The target is a DUF4288 domain-containing protein from Micromonospora.

Target sequence: MARKTYQVIVRGRFAPLDDEQRAALLAKADDHDVFRAKFTEEGTVTYERSLLAFTFRCLVPATDEDGEAVVIGKAEALAAAAVSGIGADYRDLRSVSTDLDNIKIRRREHRYS

Starting antibody Fv, numbered sequentially along each chain: VH: QVQLLESGAELARPGASVKLSCKASGYTSTFTITQWVRQRPGQGLEWIGAIVDDLGIPRYSQKFKGKATLTADTSSSTASMQLSSLASEDSAVYYCAREFLNNDYWGQGTSVTVSS VL: DIQMTQSPSSLSASLGGKVTITCKANQDVKNYIAWYQHKPGKGPRLLIYYNFTLQSGISSRFSGSGSGRDYSFSISNLEPEDAATYYCLQDYSSTGTFGGGTKLEIK

Co-folded model of the target and the binder:
């Protein structure tokens, strides 16, 4: 049962695309415009019409026992599936994670009894 | 709740430039998109442009190309807009709006007054 | 840039009533319409995005409808706090465009 949520950005480069793959990605480019970027648990992939690189953004639920490597591994698996789902492949991935629960910087130190 | 901290009111002369900033209170930047909007006296809202914060990729309305320059610094959670070649018609209240976790957060507005 | 024509420019309505505001785009915007409320001295407030989706925390008295080029926004069971100027925004293209606004007065 997840007790934390991570925000993960996965960036990658498309593996070499043939003409059919390029045409398919360009036909869908409006749906993947960088200004449609969102963080969701399913994740979203965006790319520019140059078809050089992509960005995948997702939310990863995690337990207190999950380390950052586990979180990044889950996000990169989702990114790989999303890139495959749009008919492409990738040749590298780089990821940055943010623990959304650490953004809440206020800790409750004491309660009056 | 996230609060946006905006730079203060600006008084400028024609031909000058100003830089407006918009920073999140108490948070590291996780914003996705920042947009900028203005309202001139007695007029409606005008869309200026937007930037994808983590990529630094901006888009501008045709009217504001060459006038506005958008940047974002995710390490400081700050988005900025520079307005150049100011004219009297640029006197307005300027708003930033930022998306975080599918919520839309707006600043209270920054006044820019251009007078000779 | 896409052009948005919003009407009416102003209107008056009674408490408990219902109003409808329209926006017409000069091309299909594929439901990428948002509706904003703006009160003097405050930042705009997002009410509805993607034509019919309420923003979190917004009353279901606000609703959106339409498709293609023609979109409508309604407020039911008008309350005194609904006095404001309302704007549509298209964000289908890479650039946004506001409608001209509708000033709503509650009498």
């Amino acid at each position: 049962m997840a007790r934390k949520t991570y925000q993960v950005i996965v960036r990658g480069r498309f593996a070499p695309l043939d003409d059919e793959q390029r045409a398919a990605l360009l036909a869908k480019a409006d749906d993947h415009d960088v200004f449609r970027a969102k963080f969701t648990e399913e994740g979203t992939v965006t790319y520019e019409r140059s078809l050089l690189a992509f960005t995948f953004r997702c939310l990863v639920p995690a337990t207190d026992e999950d380390g950052e490597a586990v979180v990044i591994g889950k996000a990169e698996a989702l990114a790989a599936a999303a890139v495959s789902g749009i008919g492409a492949d990738y040749r590298d991935l780089r990821s940055v994670s943010t623990d959304l629960d650490n953004i809440k910087i206020r800790r409750r130190e004491h309660r009056y009894s | 709740q996230v609060q946006l901290l905006e730079s203060g009111a600006e008084l400028a002369r024609p031909g000058a430039s100003v830089k407006l900033s918009c920073k999140a209170s108490g948070y590291t930047s996780t914003f996705t998109i920042t947009q900028w909007v203005r309202q001139r006296p007695g007029q409606g809202l005008e869309w200026i442009g937007a930037i994808v914060d983590d990529l630094g990729i901006p888009r501008y309305s045709q009217k504001f190309k060459g006038k506005a320059t958008l940047t974002a610094d995710t390490s400081s959670s700050t988005a900025s807009m520079q307005l150049s070649s100011l004219a009297s018609e640029d006197s307005a209240v300027y708003y930033c709006a930022r998306e975080f976790l599918n919520n839309d957060y707006w600043g209270q507005g920054t006044s820019v007054t251009v007078s000779s | 840039d896409i052009q948005m024509t919003q009407s009416p420019s102003s209107l008056s309505a009674s408490l408990g009533g219902k109003v409808t505001i329209t926006c017409k785009a000069n091309q299909d915007v594929k439901n990428y319409i948002a509706w904003y409320q703006h009160k003097p001295g405050k930042g705009p407030r997002l009410l509805i995005y993607y034509n019919f989706t309420l923003q979190s925390g917004i009353s279901s008295r606000f609703s959106g409808s339409g498709s293609g080029r023609d979109y409508s926004f309604s407020i039911s069971n008008l309350e005194p706090e609904d006095a404001a100027t309302y704007y549509c925004l298209q964000d289908y293209s890479s650039t946004g465009t506001f409608g001209g606004g509708t000033k709503l007065e509650i009498k």

All structures and binding effects here come from computation, not experiment.

Problem: Does heavy D54N + heavy E99Y + light Y32E improve on the starting design, or is it a liability?

Solution: It is a severe predicted liability. No reliable complex emerges, so the new contacts are unknown. Originally, heavy D54 in CDR-H2 forms a salt bridge with target R57, and light Y32 in CDR-L1 rests against target R36. Losing either could matter. The starting design remains the current lead.

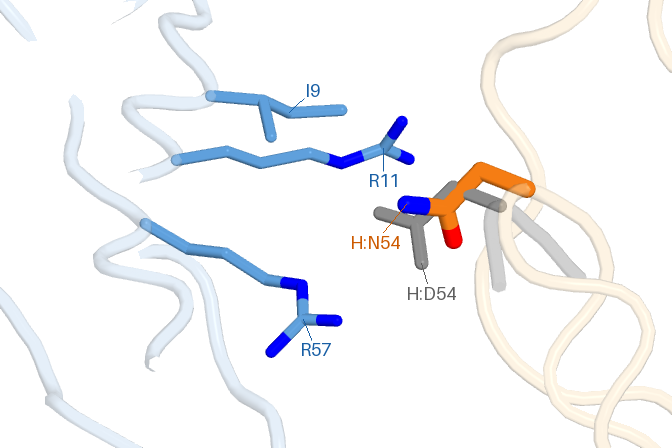
Heavy D54N overlaid on the earlier pose near target I9, R11 and R57, with the old side chain gray, the new one orange and target residues blue. In every panel, a dashed line is a polar contact in that particular model; the text follows the consensus of the predictions, so the two can differ.

Problem: I only have budget for variants that improve binding. Does heavy Y27F + heavy P58L + light D91I qualify?

Solution: It doesn't; predicted binding is about flat. Heavy F27 lies against target I103 as tyrosine did, so that contact needs no hydroxyl. Light I91 gains a backbone hydrogen bond to target R36. The binder shifts, engaging heavy F31 while heavy T30 and T32 lose their packing, and these changes may cancel.

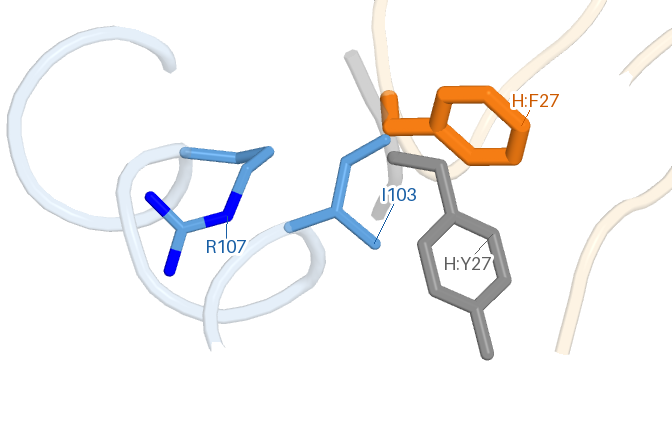
Heavy Y27F beside target I103 and R107.

Problem: Is heavy D54E + light Y92D a poorer binder than the current lead?

Solution: Yes, it is predicted to be poorer. Light D92 in CDR-L3 keeps the backbone hydrogen bond to target R36 and adds a salt bridge. As the binder shifts, however, the longer heavy E54 loses aspartate's contacts with target I9, R11 and R57. The new charge pair does not ensure a net gain.

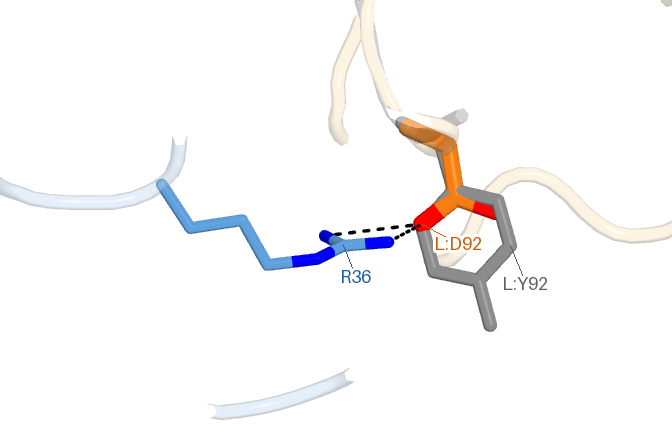
Light Y92D near target R36, with the old binder overlaid on the new pose.

Problem: Is heavy D54E + heavy R59P + light Y32H harmful or helpful?

Solution: Very harmful, the prediction suggests, with no dependable docking. Heavy R59 in CDR-H2 pairs with target D33 and lies against target F35. Proline cannot supply that charge and may distort the backbone, though the other mutations also disturb contacting residues.

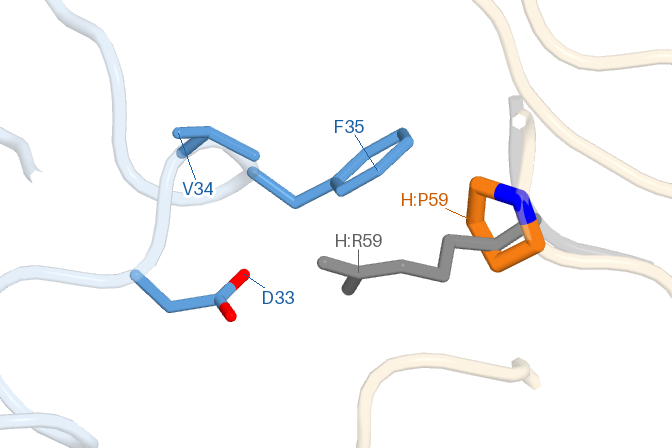
Heavy R59P overlaid on the earlier pose near target D33, V34 and F35.

Problem: Does heavy D54N + light K30R + light Y92S improve binding, or is it a liability?

Solution: It improves predicted binding and becomes the current lead. Light K30 had no lasting contact, whereas arginine forms a salt bridge with target D31, despite the positive target R36 nearby. Light S92 keeps the backbone bond to target R36, which needs no aromatic ring.

Heavy N54 gives up aspartate's contacts, and the binder shifts to seat heavy F31 against target V34, A37 and F39. Similar shifts accompanied flat and poorer results, so the new salt bridge is a plausible contributor, though it is not isolated.

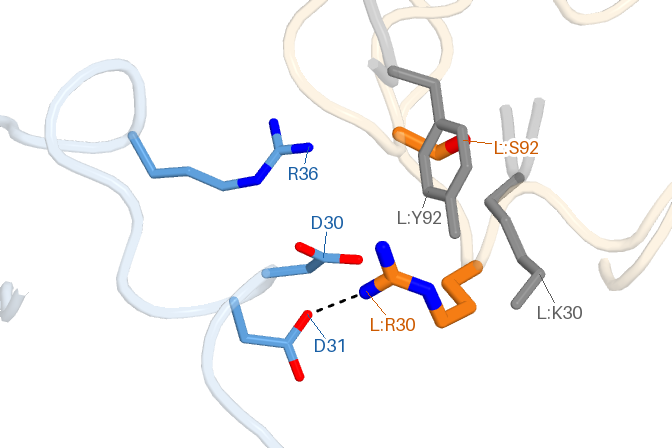
Light Y92S and light K30R near target D30, D31 and R36.

Problem: On the same budget, does heavy V52F + heavy F100Y + heavy N102H qualify?

Solution: It doesn't; predicted binding goes down. Heavy F52 keeps valine's contacts with target V34 and F35 and reaches target A37, but heavy F31 loses its hydrophobic packing, perhaps crowded out. In CDR-H3, heavy H102 trades a hydrogen bond to the target F39 backbone for contact with target T40.

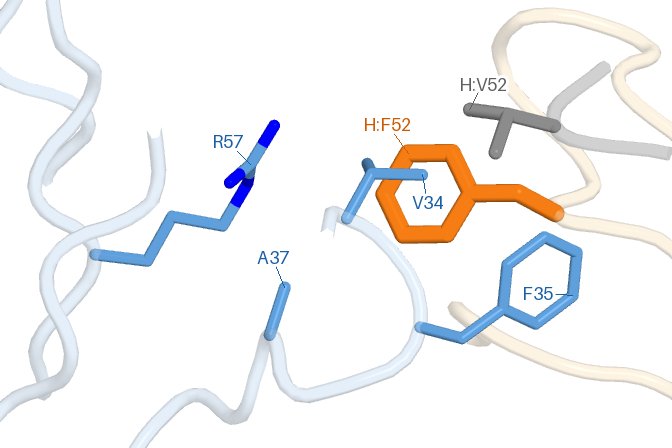
Heavy V52F among target V34, F35, A37 and R57.

Problem: Is heavy G26Y + heavy F31Y + heavy I57K a poorer binder than the current lead?

Solution: Yes, far poorer by prediction, with no credible placement. Heavy F31 in CDR-H1 nestles among target V34, A37, F39 and R57, where an added hydroxyl might lack room or a partner. Replacing flexible heavy G26 or adding charge near target F35 could also hurt.

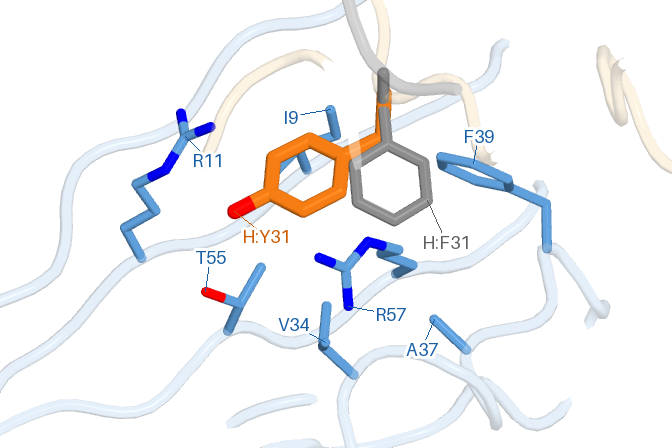
Heavy F31Y with target residues including V34, A37, F39 and R57.

Problem: Is heavy L55E + heavy R59K harmful or helpful?

Solution: Neither, according to the prediction. Heavy L55 only grazed target V34, while glutamate forms a salt bridge with target R11. Heavy K59 stays against target F35 but loses arginine's bridge to target D33. The gain may offset the loss.

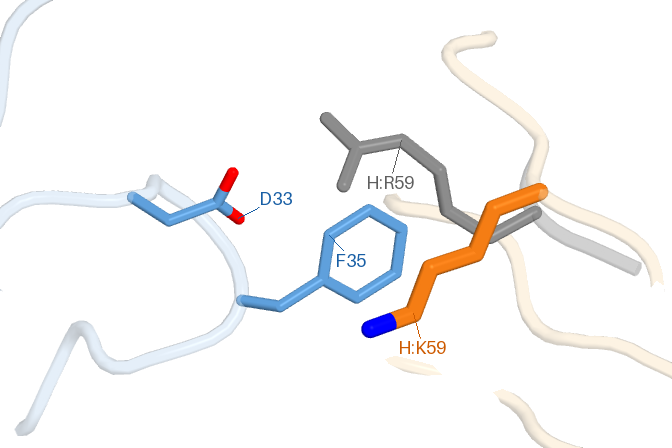
Heavy R59K beside target D33 and F35.

Problem: Does heavy T28Y + heavy R59E + heavy E99R improve binding, or is it a liability?

Solution: It is a predicted liability. Heavy Y28 finds target I103, but the charge reversals break the salt bridges from heavy R59 to target D33 and heavy E99 to target K38. Heavy R99 hydrogen-bonds to the target F35 backbone, yet probably repels target K38.

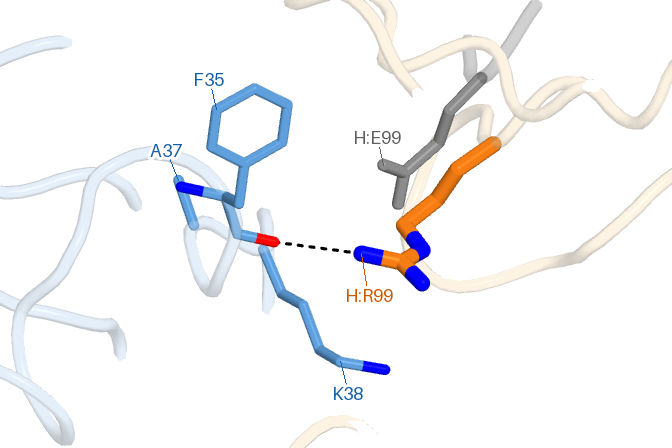
Heavy E99R near target F35, A37 and K38.

Problem: Does heavy G26A + heavy F31Y + light S92D earn a place in my budget?

Solution: It doesn't; predicted binding falls sharply and the docking is uncertain. Tyrosine again replaces the well-packed heavy F31, raising suspicion of its hydroxyl. But heavy G26 also changes in both trials, so the cause stays open.

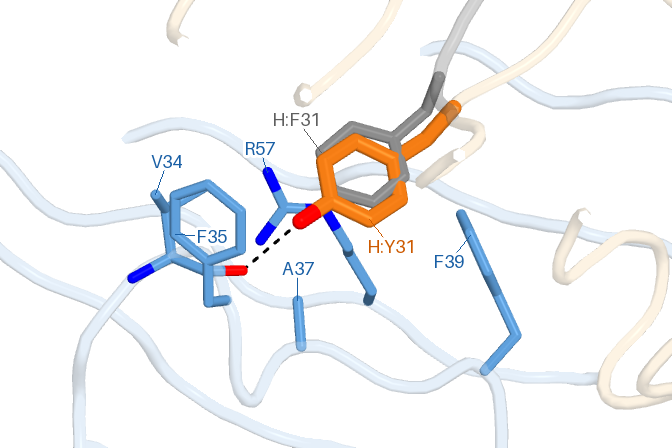
Heavy F31Y with target V34, F35, A37, F39 and R57.

Problem: Is heavy T28N + heavy L101N + light S93T a poorer binder than the current lead?

Solution: No, it is a better predicted binder, and all three mutations carry forward. Heavy T28 made no stable contact, while asparagine's amide hydrogen-bonds to the backbone of target L100. Heavy N101 gives up leucine's packing on that same residue, and light T93, like serine, only brushes target D30 and R36. The new bond may help, but other packing is lost too, so contacts explain the gain only partly.

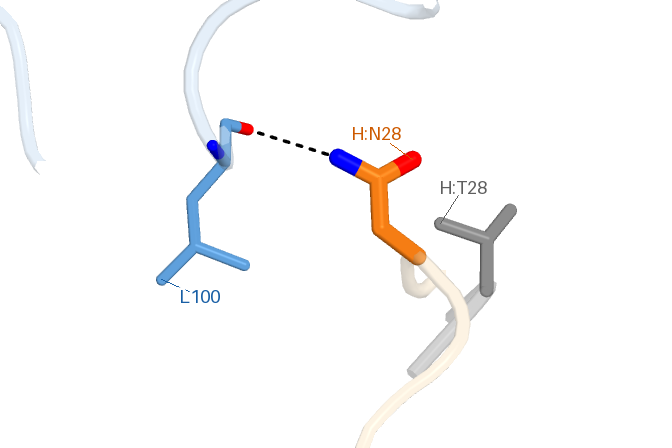
Heavy T28N near target L100, with the old binder overlaid on the new pose.

Problem: Is heavy T32S + light T95S harmful or helpful?

Solution: Harmful, the prediction indicates. Neither position holds the target before or after, although heavy N28 loses its bond to target L100. The threonine methyl groups may help shape the loops, but no direct contact explains the decline.

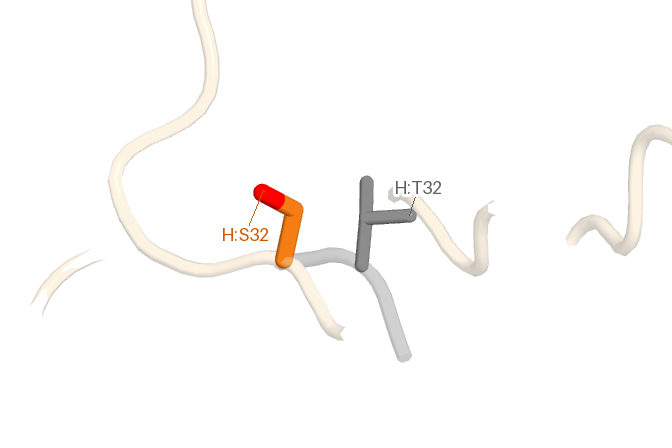
Heavy T32S, with no target residue close enough to draw.

Problem: Does heavy T30I + heavy L55E + heavy R59K improve binding, or is it a liability?

Solution: It is a liability in the prediction. Heavy T30 only skimmed target Q7, while the greasier isoleucine packs against target I9, F39 and T98. The binder shifts and heavy N28 loses its hydrogen bond. The other two mutations repeat their salt bridge trade, which was neutral on an earlier lead. That casts suspicion on isoleucine without proving it responsible.

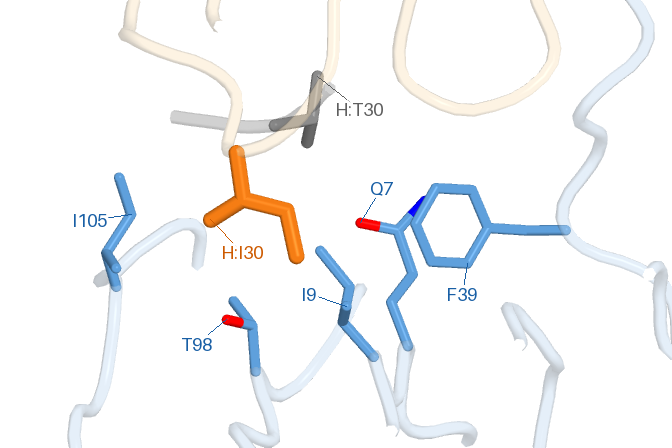
Heavy T30I near target Q7, I9, F39, T98 and I105, with the old binder overlaid on the new pose.

Problem: Is heavy F31W + heavy P58T worth my budget?

Solution: It qualifies; predicted binding goes up, making this the current lead. Heavy W31 keeps phenylalanine's packing on target A37, F39 and R57 and regains target V34. It also hydrogen-bonds to the target A37 backbone, presumably through its indole NH. Heavy T58, like proline, hardly meets target F35, so tryptophan is the likelier contributor. Heavy I57 gains contact with target V34, while the heavy N28 bond disappears and so seems dispensable.

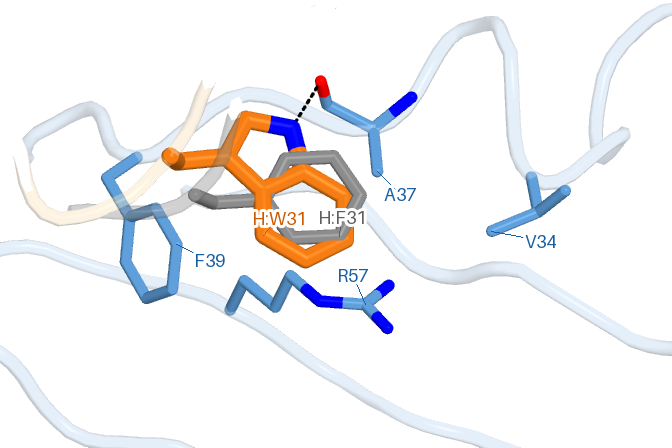
Heavy F31W among target V34, A37, F39 and R57.

Problem: Is heavy W31Y + heavy V52M + light Y32D a poorer binder than the current lead?

Solution: Yes, a much poorer predicted binder, lacking any trustworthy complex. The mutations remove the indole, lengthen the side chain against target F35, and strip out light Y32, which hydrogen-bonds to target D31 and packs against target R36. Aspartate there could repel target D31, but any of the three may contribute.

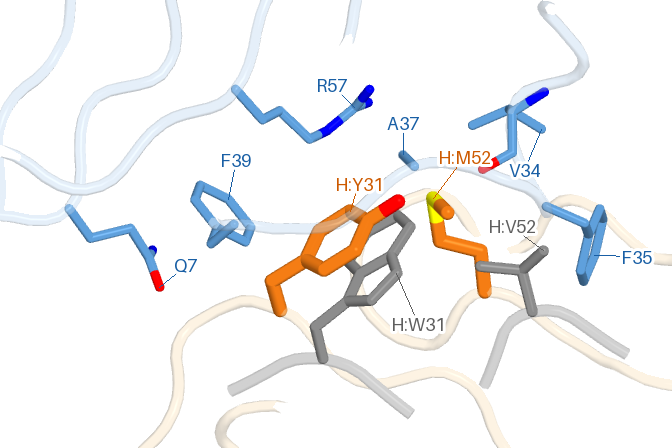
Heavy W31Y and heavy V52M near target Q7, V34, F35, A37, F39 and R57.

The best design carries heavy T28N + F31W + D54N + P58T + L101N and light K30R + Y92S + S93T. It is predicted to bind far better than the start, with a confidently modelled interface.

Final sequence: VH: QVQLLESGAELARPGASVKLSCKASGYNSTWTITQWVRQRPGQGLEWIGAIVDNLGITRYSQKFKGKATLTADTSSSTASMQLSSLASEDSAVYYCAREFNNNDYWGQGTSVTVSS VL: DIQMTQSPSSLSASLGGKVTITCKANQDVRNYIAWYQHKPGKGPRLLIYYNFTLQSGISSRFSGSGSGRDYSFSISNLEPEDAATYYCLQDSTSTGTFGGGTKLEIK

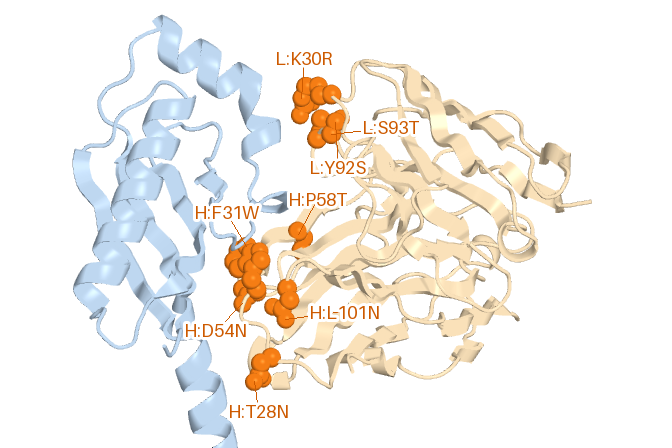
The final complex, with the target pale blue, the binder pale orange and side chains that differ from the start as orange spheres.

The predictions favor a binder centered on target D30 through F39. Tryptophan at heavy 31 suits the patch formed by target V34, A37, F39 and R57, offering a broad ring and a hydrogen bond donor. Compact nonpolar heavy I33, A50 and V52 surround target F35, and heavy I57 covers target V34.

They also favor complementary charges: light R30 to target D31, heavy R59 to target D33, heavy E99 to target K38 and light D91 to target R36. Light Y32 and the backbone of light 91 and 92 further hold target R36, while small polar light T93 and S94 meet target D30 and D33.

The predictions disfavor tyrosine at heavy 31, extra bulk at heavy 52, charge reversals at heavy 59 and 99, and replacing light Y32, although each was tried only alongside other mutations.